Swapping side chains on a nanobody against ribosomal protein bL21

The target was the bacterial large ribosomal subunit protein bL21: MFAVIKTGGKQYRVATNDVITVEKLEAAAGESVTFPVLLLSGETTLVGAPLVEGASVTAEVVEQTRGEKVIAFKKRRRQNSRRKRGHRQDLTVVRITEIATA

The starting nanobody, numbered sequentially rather than by an antibody scheme, was: EVQVVESGGGLVQPGGSLRLSCAASGFTSDIISDRIAWYRQAPGNQHERVAIINDDGNTYYPDSVKGRFTISRDNAKNTGYLQMNSLKSEDTAVYYCARLIQRRGRGYYTMYWGQGTQVTVSS

A model of the two together, with the target as the first chain:
């Protein structure tokens, strides 16, 4: 069985015990969060409109981390050059602990 | 910070009933959703969600407890309840209340747990 969840503007297909990295969540390591569910697929498939009501995906925060350095380009109208700026994207690593069906 | 306290657990014979309570405090004005869920964990098993009630009052149960357990809420007291009827030995577990809190601007719920309350169904 798997579910599709949405967080940080992205969708993830997840199963129990999957580890995924998502946009930063305001939670400490060891804390749990719950994501709304767009789709459940098991013996039957439930498609949300937009959500599968009563369903939830619970994840435990493994760590807060930063992704690879993202080079941001800034183009100025009076300068014909690109300026490189590095910053790291705040990310959260979570483990899927439960997919609860309605 | 949101705090959650469960109560109402105990020892009961098969066929008996218990009512669990889930009081919450520490709500802030940026909270836009508070869903109440009950989970249980028996020795050797993973956590199982046994009931959830949404802000609008809609409820959902797995087949293992459907018809025997009833979740309700009193929003004036920030308290949820789980009425457990026709209890079986298989219902023996630590029961945890979770408050699923969505704050303005977030697309996910933060879970706040209580410490758990023991329910023992013994023949």
């Amino acid at each position: 069985m798997f579910a599709v969840i949405k967080t940080g503007g992205k969708q993830y297909r997840v199963a129990t015990n999957d580890v995924i990295t998502v946009e930063k969540l305001e939670a400490a390591a060891g804390e749990s969060v719950t994501f709304p569910v767009l789709l459940l697929s098991g013996e039957t498939t439930l498609v949300g409109a937009p959500l599968v009501e009563g369903a939830s995906v619970t994840a435990e925060v493994v760590e807060q981390t930063r992704g690879e350095k993202v080079i941001a380009f800034k183009k100025r109208r009076r300068q014909n050059s690109r300026r490189k700026r590095g910053h790291r994207q705040d990310l959260t690593v979570v483990r899927i602990t439960e997919i609860a069906t309605a | 910070e949101v705090q959650v306290v469960e109560s109402g657990g105990g020892l009961v014979q098969p066929g008996g009933s218990l009512r669990l309570s889930c009081a919450a405090s520490g709500f802030t004005s940026d909270i836009i959703s508070d869903r109440i869920a009950w989970y249980r964990q028996a020795p050797g098993n993973q956590h199982e969600r046994v009931a959830i009630i949404n802000d609008d009052g809609n409820t959902y149960y797995p087949d293992s407890v459907k018809g025997r357990f009833t979740i309700s809420r009193d929003n004036a007291k920030n308290t949820g309840y789980l009425q457990m009827n026709s209890l079986k030995s298989e219902d023996t577990a630590v029961y945890y209340c979770a408050r699923l809190i969505q704050r303005r601007g977030r697309g996910y719920y933060t879970m706040y747990w209580g410490q758990g309350t023991q329910v023992t169904v013994s023949s």

All the structures and binding effects described here were predicted by computer, and none was measured.

The first variant combined threonine 28 to serine, glycine 107 to tyrosine and methionine 111 to lysine. The predicted verdict was reduced binding, so the starting design remained the incumbent, the best so far. In the binder's CDR3 loop, Met111 had made a backbone-to-backbone hydrogen bond with target Ser32 and rested against target Ser32, Val33, Thr34 and Thr58. Binder Gly107 had only grazed the target, and Thr28 had no lasting contact. The variant could not be placed reliably on the target. A charged lysine may have suited that uncharged patch poorly, though the three swaps were not separated.

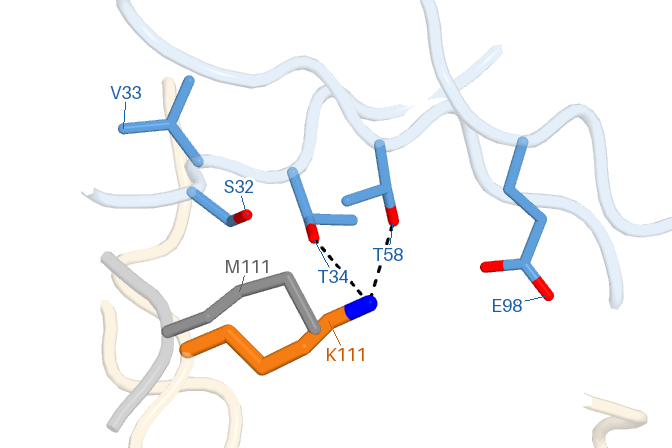
Methionine 111 to lysine near target Ser32, Val33, Thr34 and Thr58, with the old side chain gray, the new one orange and target residues blue. These views use one predicted model apiece and draw its polar contacts as dashes; the description keeps to bonds found in a majority of the models.

The model estimated that arginine 35 to threonine, alone in CDR1, diminished binding. Binder Arg35 had made no consistent contact with the target, and the variant gave no dependable bound structure, so the contacts did not explain the loss.

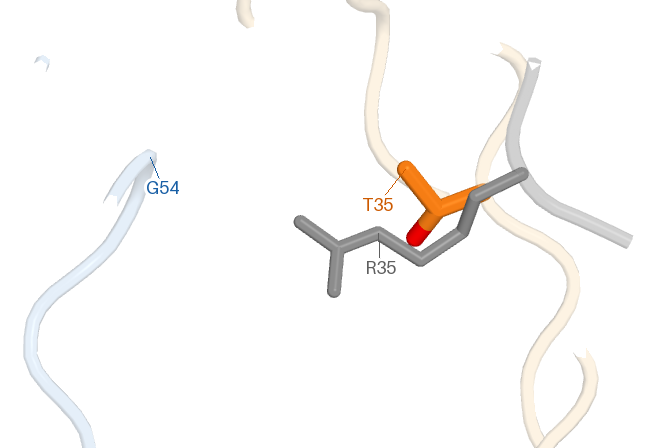
Arginine 35 to threonine, shown with target Gly54.

Against the incumbent, tyrosine 108 to threonine with tyrosine 109 to phenylalanine was predicted to make a poorer binder. In CDR3, Tyr108 had nestled against the target's hydrophobic Leu25, Val33 and Phe35 while hydrogen bonding to the backbone of target Glu26. Its neighbor Tyr109 had paired backbone to backbone with target Thr34. The new contacts were uncertain, but phenylalanine can make the same backbone bond, whereas threonine cannot cover the surface that a ring does. That made position 108 the likelier cause.

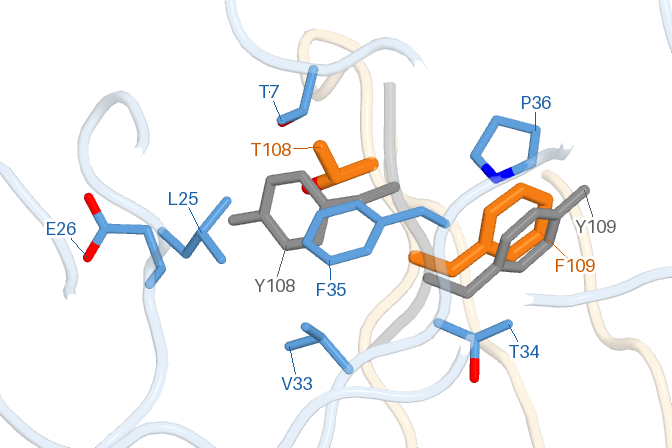
Tyrosine 108 to threonine and tyrosine 109 to phenylalanine, overlaid on the incumbent's pose near target Leu25, Val33, Thr34 and Phe35.

After tyrosine 60 to aspartate, tyrosine 109 to histidine and threonine 110 to leucine, computed affinity was reduced. Tyr60, in the binder's CDR2, had lain against target Glu53 and Gly54, while binder Thr110 had only brushed the target and Tyr109 had supplied its backbone bond. No trustworthy complex emerged. An aspartate beside the target's negative Glu53 could have been repelled, but either CDR3 swap might also have contributed.

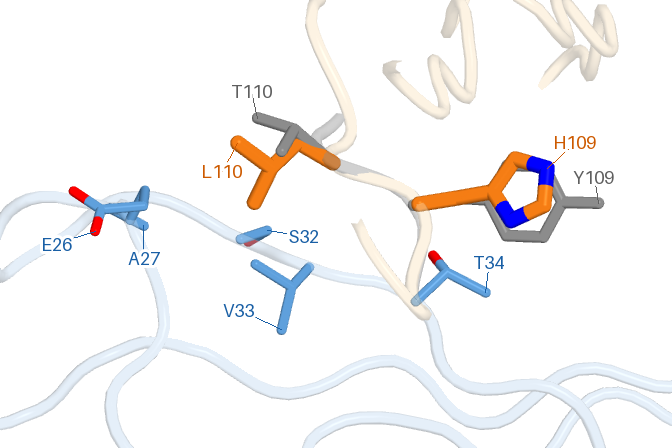
Tyrosine 109 to histidine and threonine 110 to leucine, overlaid on the incumbent's pose near target Ser32, Val33 and Thr34.

The binder bearing tyrosine 61 to isoleucine, arginine 106 to threonine and tyrosine 108 to valine was expected to engage the target less tightly than the incumbent. Binder Tyr61, in CDR2, had hardly reached target Ala102, and binder Arg106, in CDR3, had leaned on target Glu26. How the variant would sit was unclear. Valine is hydrophobic but lacks both the reach and the hydroxyl of Tyr108, which plausibly accounted for part of the loss.

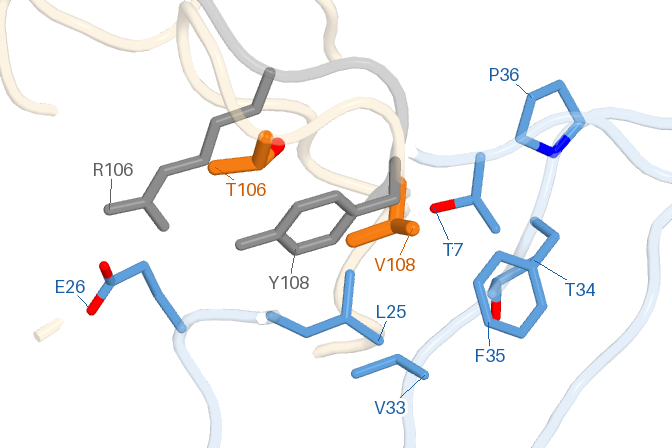
Tyrosine 108 to valine and arginine 106 to threonine near target Leu25, Glu26, Val33 and Phe35.

Next, arginine 106 to glutamine and threonine 110 to histidine were examined. Predicted binding was enhanced by the pair. Binder Gln106 kept only a faint contact with target Glu26, where arginine had packed. Binder Thr110 had skimmed target Glu26, Ser32 and Val33, but His110 settled against target Ala27 and hydrogen bonded to target Glu31. Histidine offers a flat ring and a hydrogen bond donor, a sensible match for a small hydrophobic residue beside an acidic one. The contacts pointed to His110, although this variant alone could not assign the credit. Both swaps were carried forward.

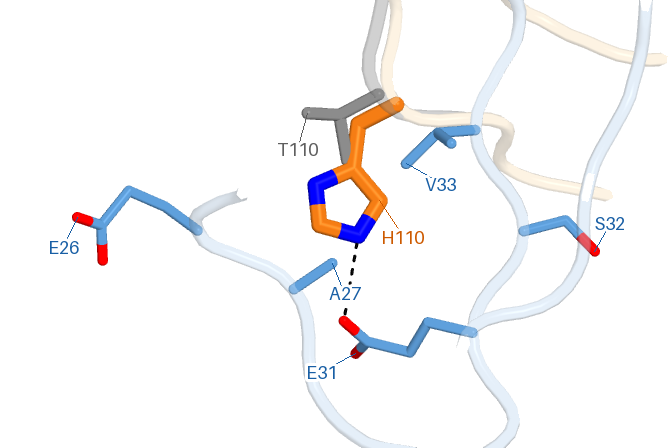
Threonine 110 to histidine near target Glu26, Ala27, Glu31 and Ser32.

The computed verdict on arginine 35 to glutamine, histidine 110 back to threonine and methionine 111 to threonine was greatly improved binding. Binder Thr111 kept the backbone bond and packing with target Ser32. It gave up methionine's wider packing but added a hydrogen bond to target Thr34. Nearby, binder Tyr109 now packed against target Thr34, and the binder's framework Trp113 gained a hydrogen bond to target Ser32. A short, strand-favoring threonine may have let CDR3 lie more snugly along the target's strand.

Meanwhile, binder Gln35, like the arginine before it, had no lasting contact, and the return to Thr110 gave up the links to target Ala27 and Glu31. No single swap could be credited, and all three passed into the new incumbent.

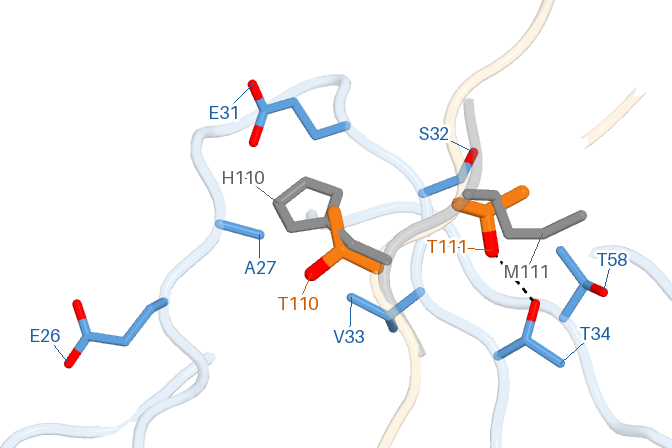
Methionine 111 to threonine and histidine 110 to threonine near target Ala27, Glu31, Ser32 and Thr34.

The model estimated that tyrosine 108 to phenylalanine with tyrosine 109 to glutamine sharply diminished binding. It found no convincing arrangement for the complex. Phenylalanine kept the ring at binder position 108 but lacked the hydroxyl that presumably bonded to the backbone of target Glu26. Glutamine removed the ring that binder Tyr109 had laid against target Thr34 and Pro36. Either loss, or both, could have been responsible.

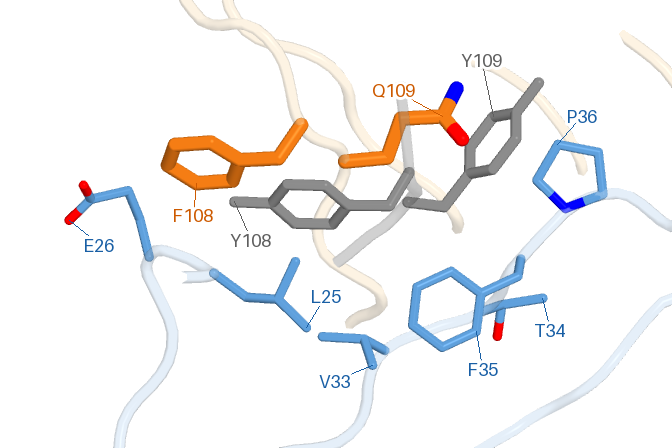
Tyrosine 108 to phenylalanine and tyrosine 109 to glutamine, overlaid on the incumbent's pose near target Leu25, Glu26, Thr34 and Pro36.

Against the incumbent, threonine 110 to histidine on its own was predicted to make a better binder. Where Thr110 had merely grazed target Ser32, His110 again packed against target Ala27 and hydrogen bonded to target Glu31. This time the swap was isolated, so the gain belonged to it, and it was kept. The result also suggested that the earlier large improvement had come from binder Gln35, Thr111 or both, despite the removal of histidine.

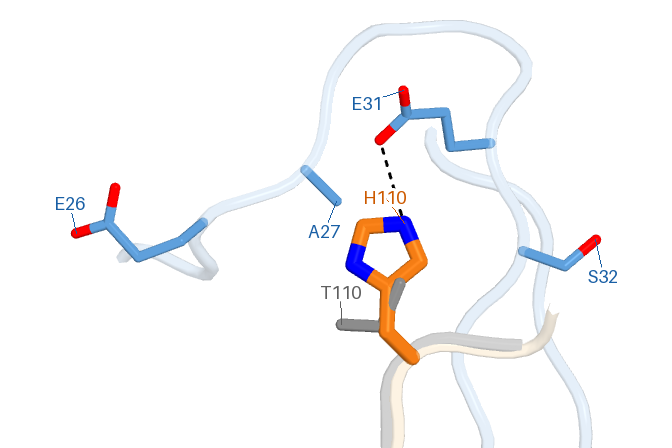
Threonine 110 to histidine, shown with target Glu26, Ala27, Glu31 and Ser32.

Modelled affinity after tyrosine 60 to histidine was about unchanged. Binder His60 rested against target Glu53 and Gly54 just as tyrosine had, which suggested that this target loop could accept either flat ring. With no clear gain, the incumbent kept Tyr60.

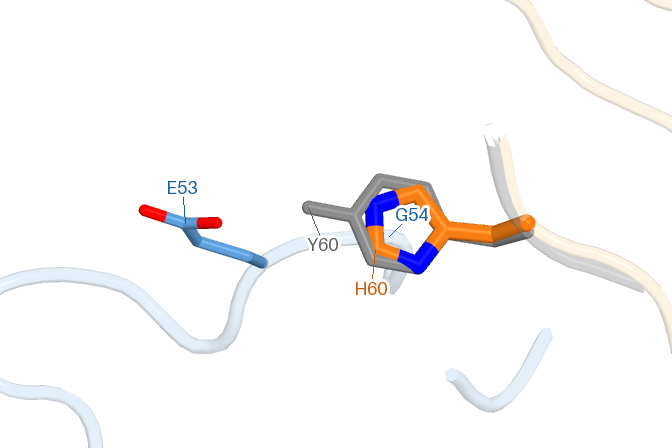
Tyrosine 60 to histidine beside target Glu53 and Gly54.

The binder bearing tyrosine 108 to leucine and histidine 110 to isoleucine was predicted to hold the target far less tightly than the incumbent. Its position on the target was unresolved. Both swaps replaced a ring with a purely aliphatic side chain, unable to donate a hydrogen bond to the target's Glu26 backbone or to its Glu31. Hydrophobic character alone was apparently not enough at one or both positions.

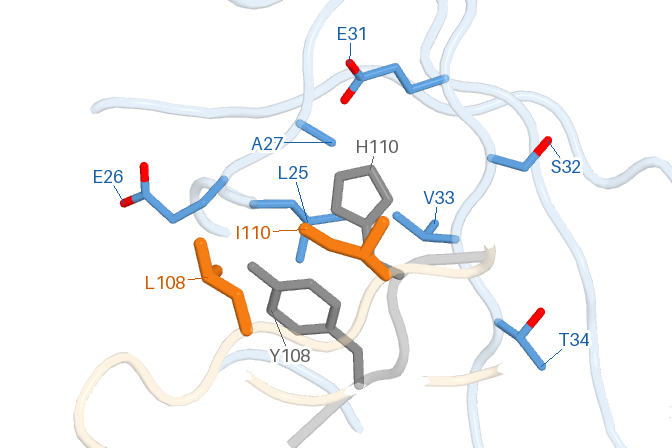
Tyrosine 108 to leucine and histidine 110 to isoleucine, overlaid on the incumbent's pose near target Leu25, Glu26, Ala27 and Glu31.

Histidine 110 to tyrosine was examined next. Computed binding was diminished by it. Like histidine, binder Tyr110 packed against target Ala27 and hydrogen bonded to target Glu31. It also added packing with target Glu26 and Glu31 and a hydrogen bond to the Glu26 backbone. These richer contacts did not explain the decline, though fitting the larger ring may have carried a cost. His110 stayed.

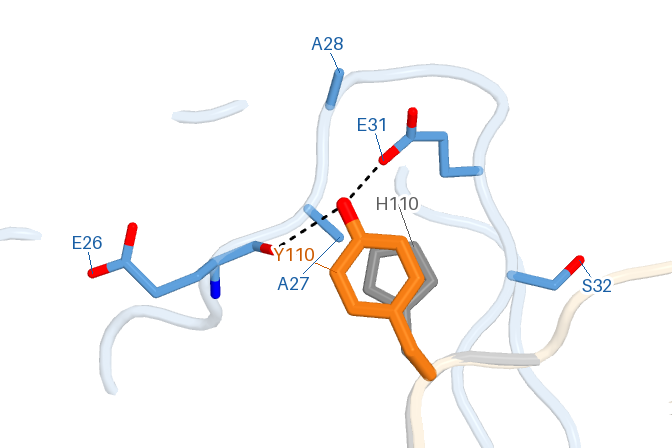
Histidine 110 to tyrosine near target Glu26, Ala27 and Glu31.

For glutamine 106 to arginine, histidine 110 to tyrosine and threonine 111 to lysine, the predicted verdict was greatly reduced binding. There was no reliable structure from which to read new contacts. Binder Gln106 had only brushed target Glu26, and Tyr110 had already been unfavorable alone. The steeper drop here might have reflected a long, charged lysine replacing the threonine that bonded to target Thr34, although the returning arginine could not be ruled out.

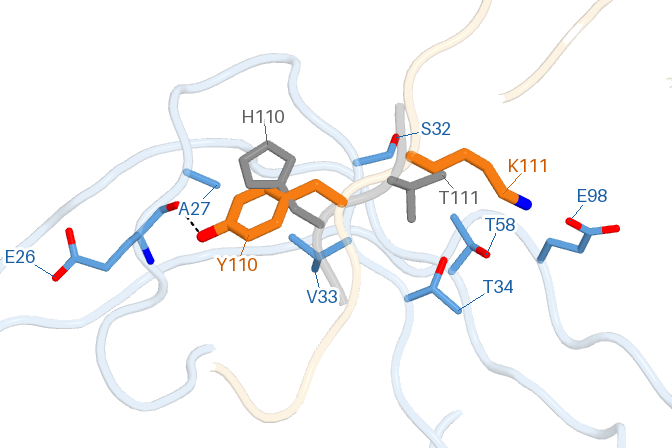
Histidine 110 to tyrosine and threonine 111 to lysine near target Ala27, Ser32, Thr34 and Thr58.

By the model's estimate, threonine 111 to tyrosine severely weakened binding. Binder Thr111 had sat against the target's strand, bonded to its Ser32 and Thr34, and the variant could not be positioned with any certainty. Flexible methionine had fitted here in the starting design, so a bulky, rigid ring may have been too much for the space between the chains.

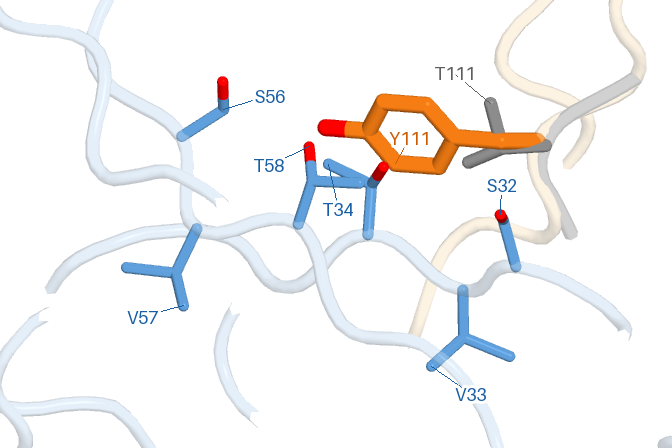
Threonine 111 to tyrosine, overlaid on the incumbent's pose near target Ser32, Thr34, Ser56 and Thr58.

Against the incumbent, tyrosine 109 to lysine was predicted to leave a much poorer binder. Binder Lys109 preserved the backbone hydrogen bond with target Thr34 but lost the packing against target Thr34 and Pro36. Aromatic rings often stack well on proline, and this single swap suggested that the side chain's packing mattered even when the backbone pairing survived.

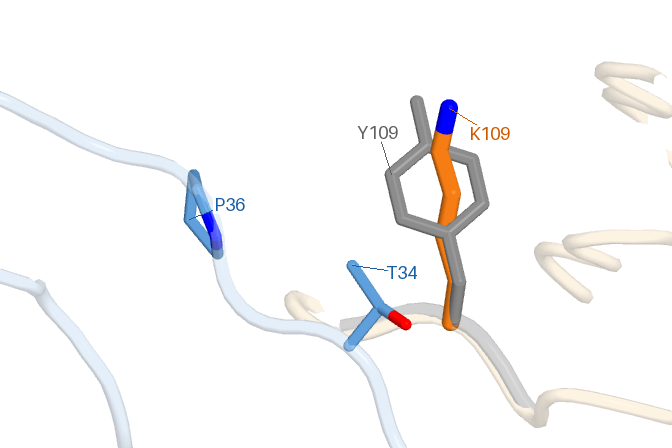
Tyrosine 109 to lysine beside target Thr34 and Pro36.

Expected affinity after asparagine 54 to serine, leucine 100 to valine and tyrosine 108 to arginine was much reduced. Binder Asn54, in CDR2, had scarcely met target Glu53, while binder Leu100, in CDR3, had packed against target Thr34. The variant's binding mode remained uncertain. Arginine would bring a charge to the target's hydrophobic Leu25, Val33 and Phe35, and the shorter valine might fall short of Thr34, but the effects could not be told apart.

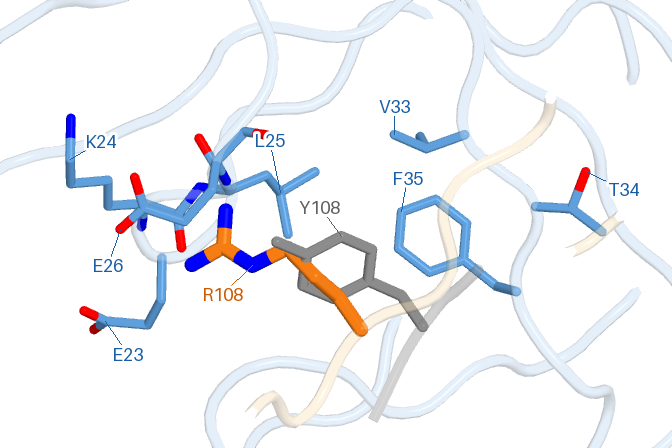
Tyrosine 108 to arginine, overlaid on the incumbent's pose near target Leu25, Glu26, Val33 and Phe35.

The best design overall was the ninth variant, which carried arginine 35 to glutamine, arginine 106 to glutamine, threonine 110 to histidine and methionine 111 to threonine. It was predicted to bind far better than the start, and its interface was modelled with confidence.

Its sequence was: EVQVVESGGGLVQPGGSLRLSCAASGFTSDIISDQIAWYRQAPGNQHERVAIINDDGNTYYPDSVKGRFTISRDNAKNTGYLQMNSLKSEDTAVYYCARLIQRRGQGYYHTYWGQGTQVTVSS

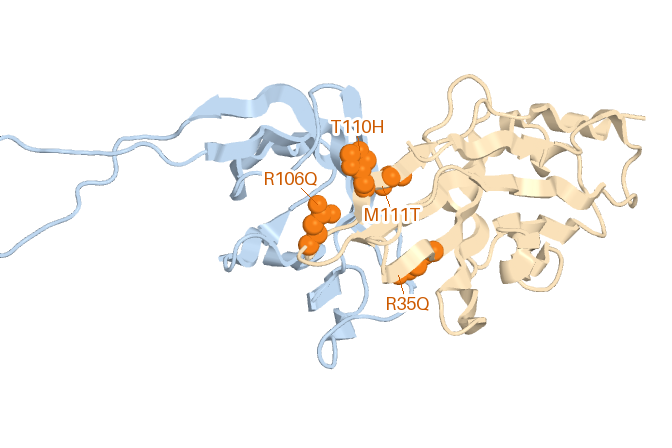
The whole final complex, with the target pale blue, the binder pale orange and the side chains that differ from the start as orange spheres.

Against this target, the predictions favored a CDR3 running along the target's strand from Glu31 to Phe35, with the backbones of binder positions 109 and 111 bonded to target Thr34 and Ser32. They preferred tyrosine at 108, to cover target Leu25, Val33 and Phe35 and reach the Glu26 backbone, and tyrosine at 109, to lie on target Thr34 and Pro36. Histidine did best at 110, facing target Ala27 and Glu31, and the leading designs had a compact threonine at 111. The binder's glutamines at 35 and 106 were never tested alone.

Around that core, binder Leu100 packed against target Thr34, and either tyrosine or histidine at binder position 60 served for target Glu53 and Gly54. The binder's framework contacts were not varied: Tyr39 and His47 met target Glu98, Trp113 bonded to target Ser32, and Arg49 bonded to target Gly54, Ser56, Glu98 and Thr101. The predictions argued against lysine at binder position 109, tyrosine at 110 or 111, and threonine at 35. They also disfavored every variant that replaced Tyr108 or put lysine at 111, although those swaps always came with others.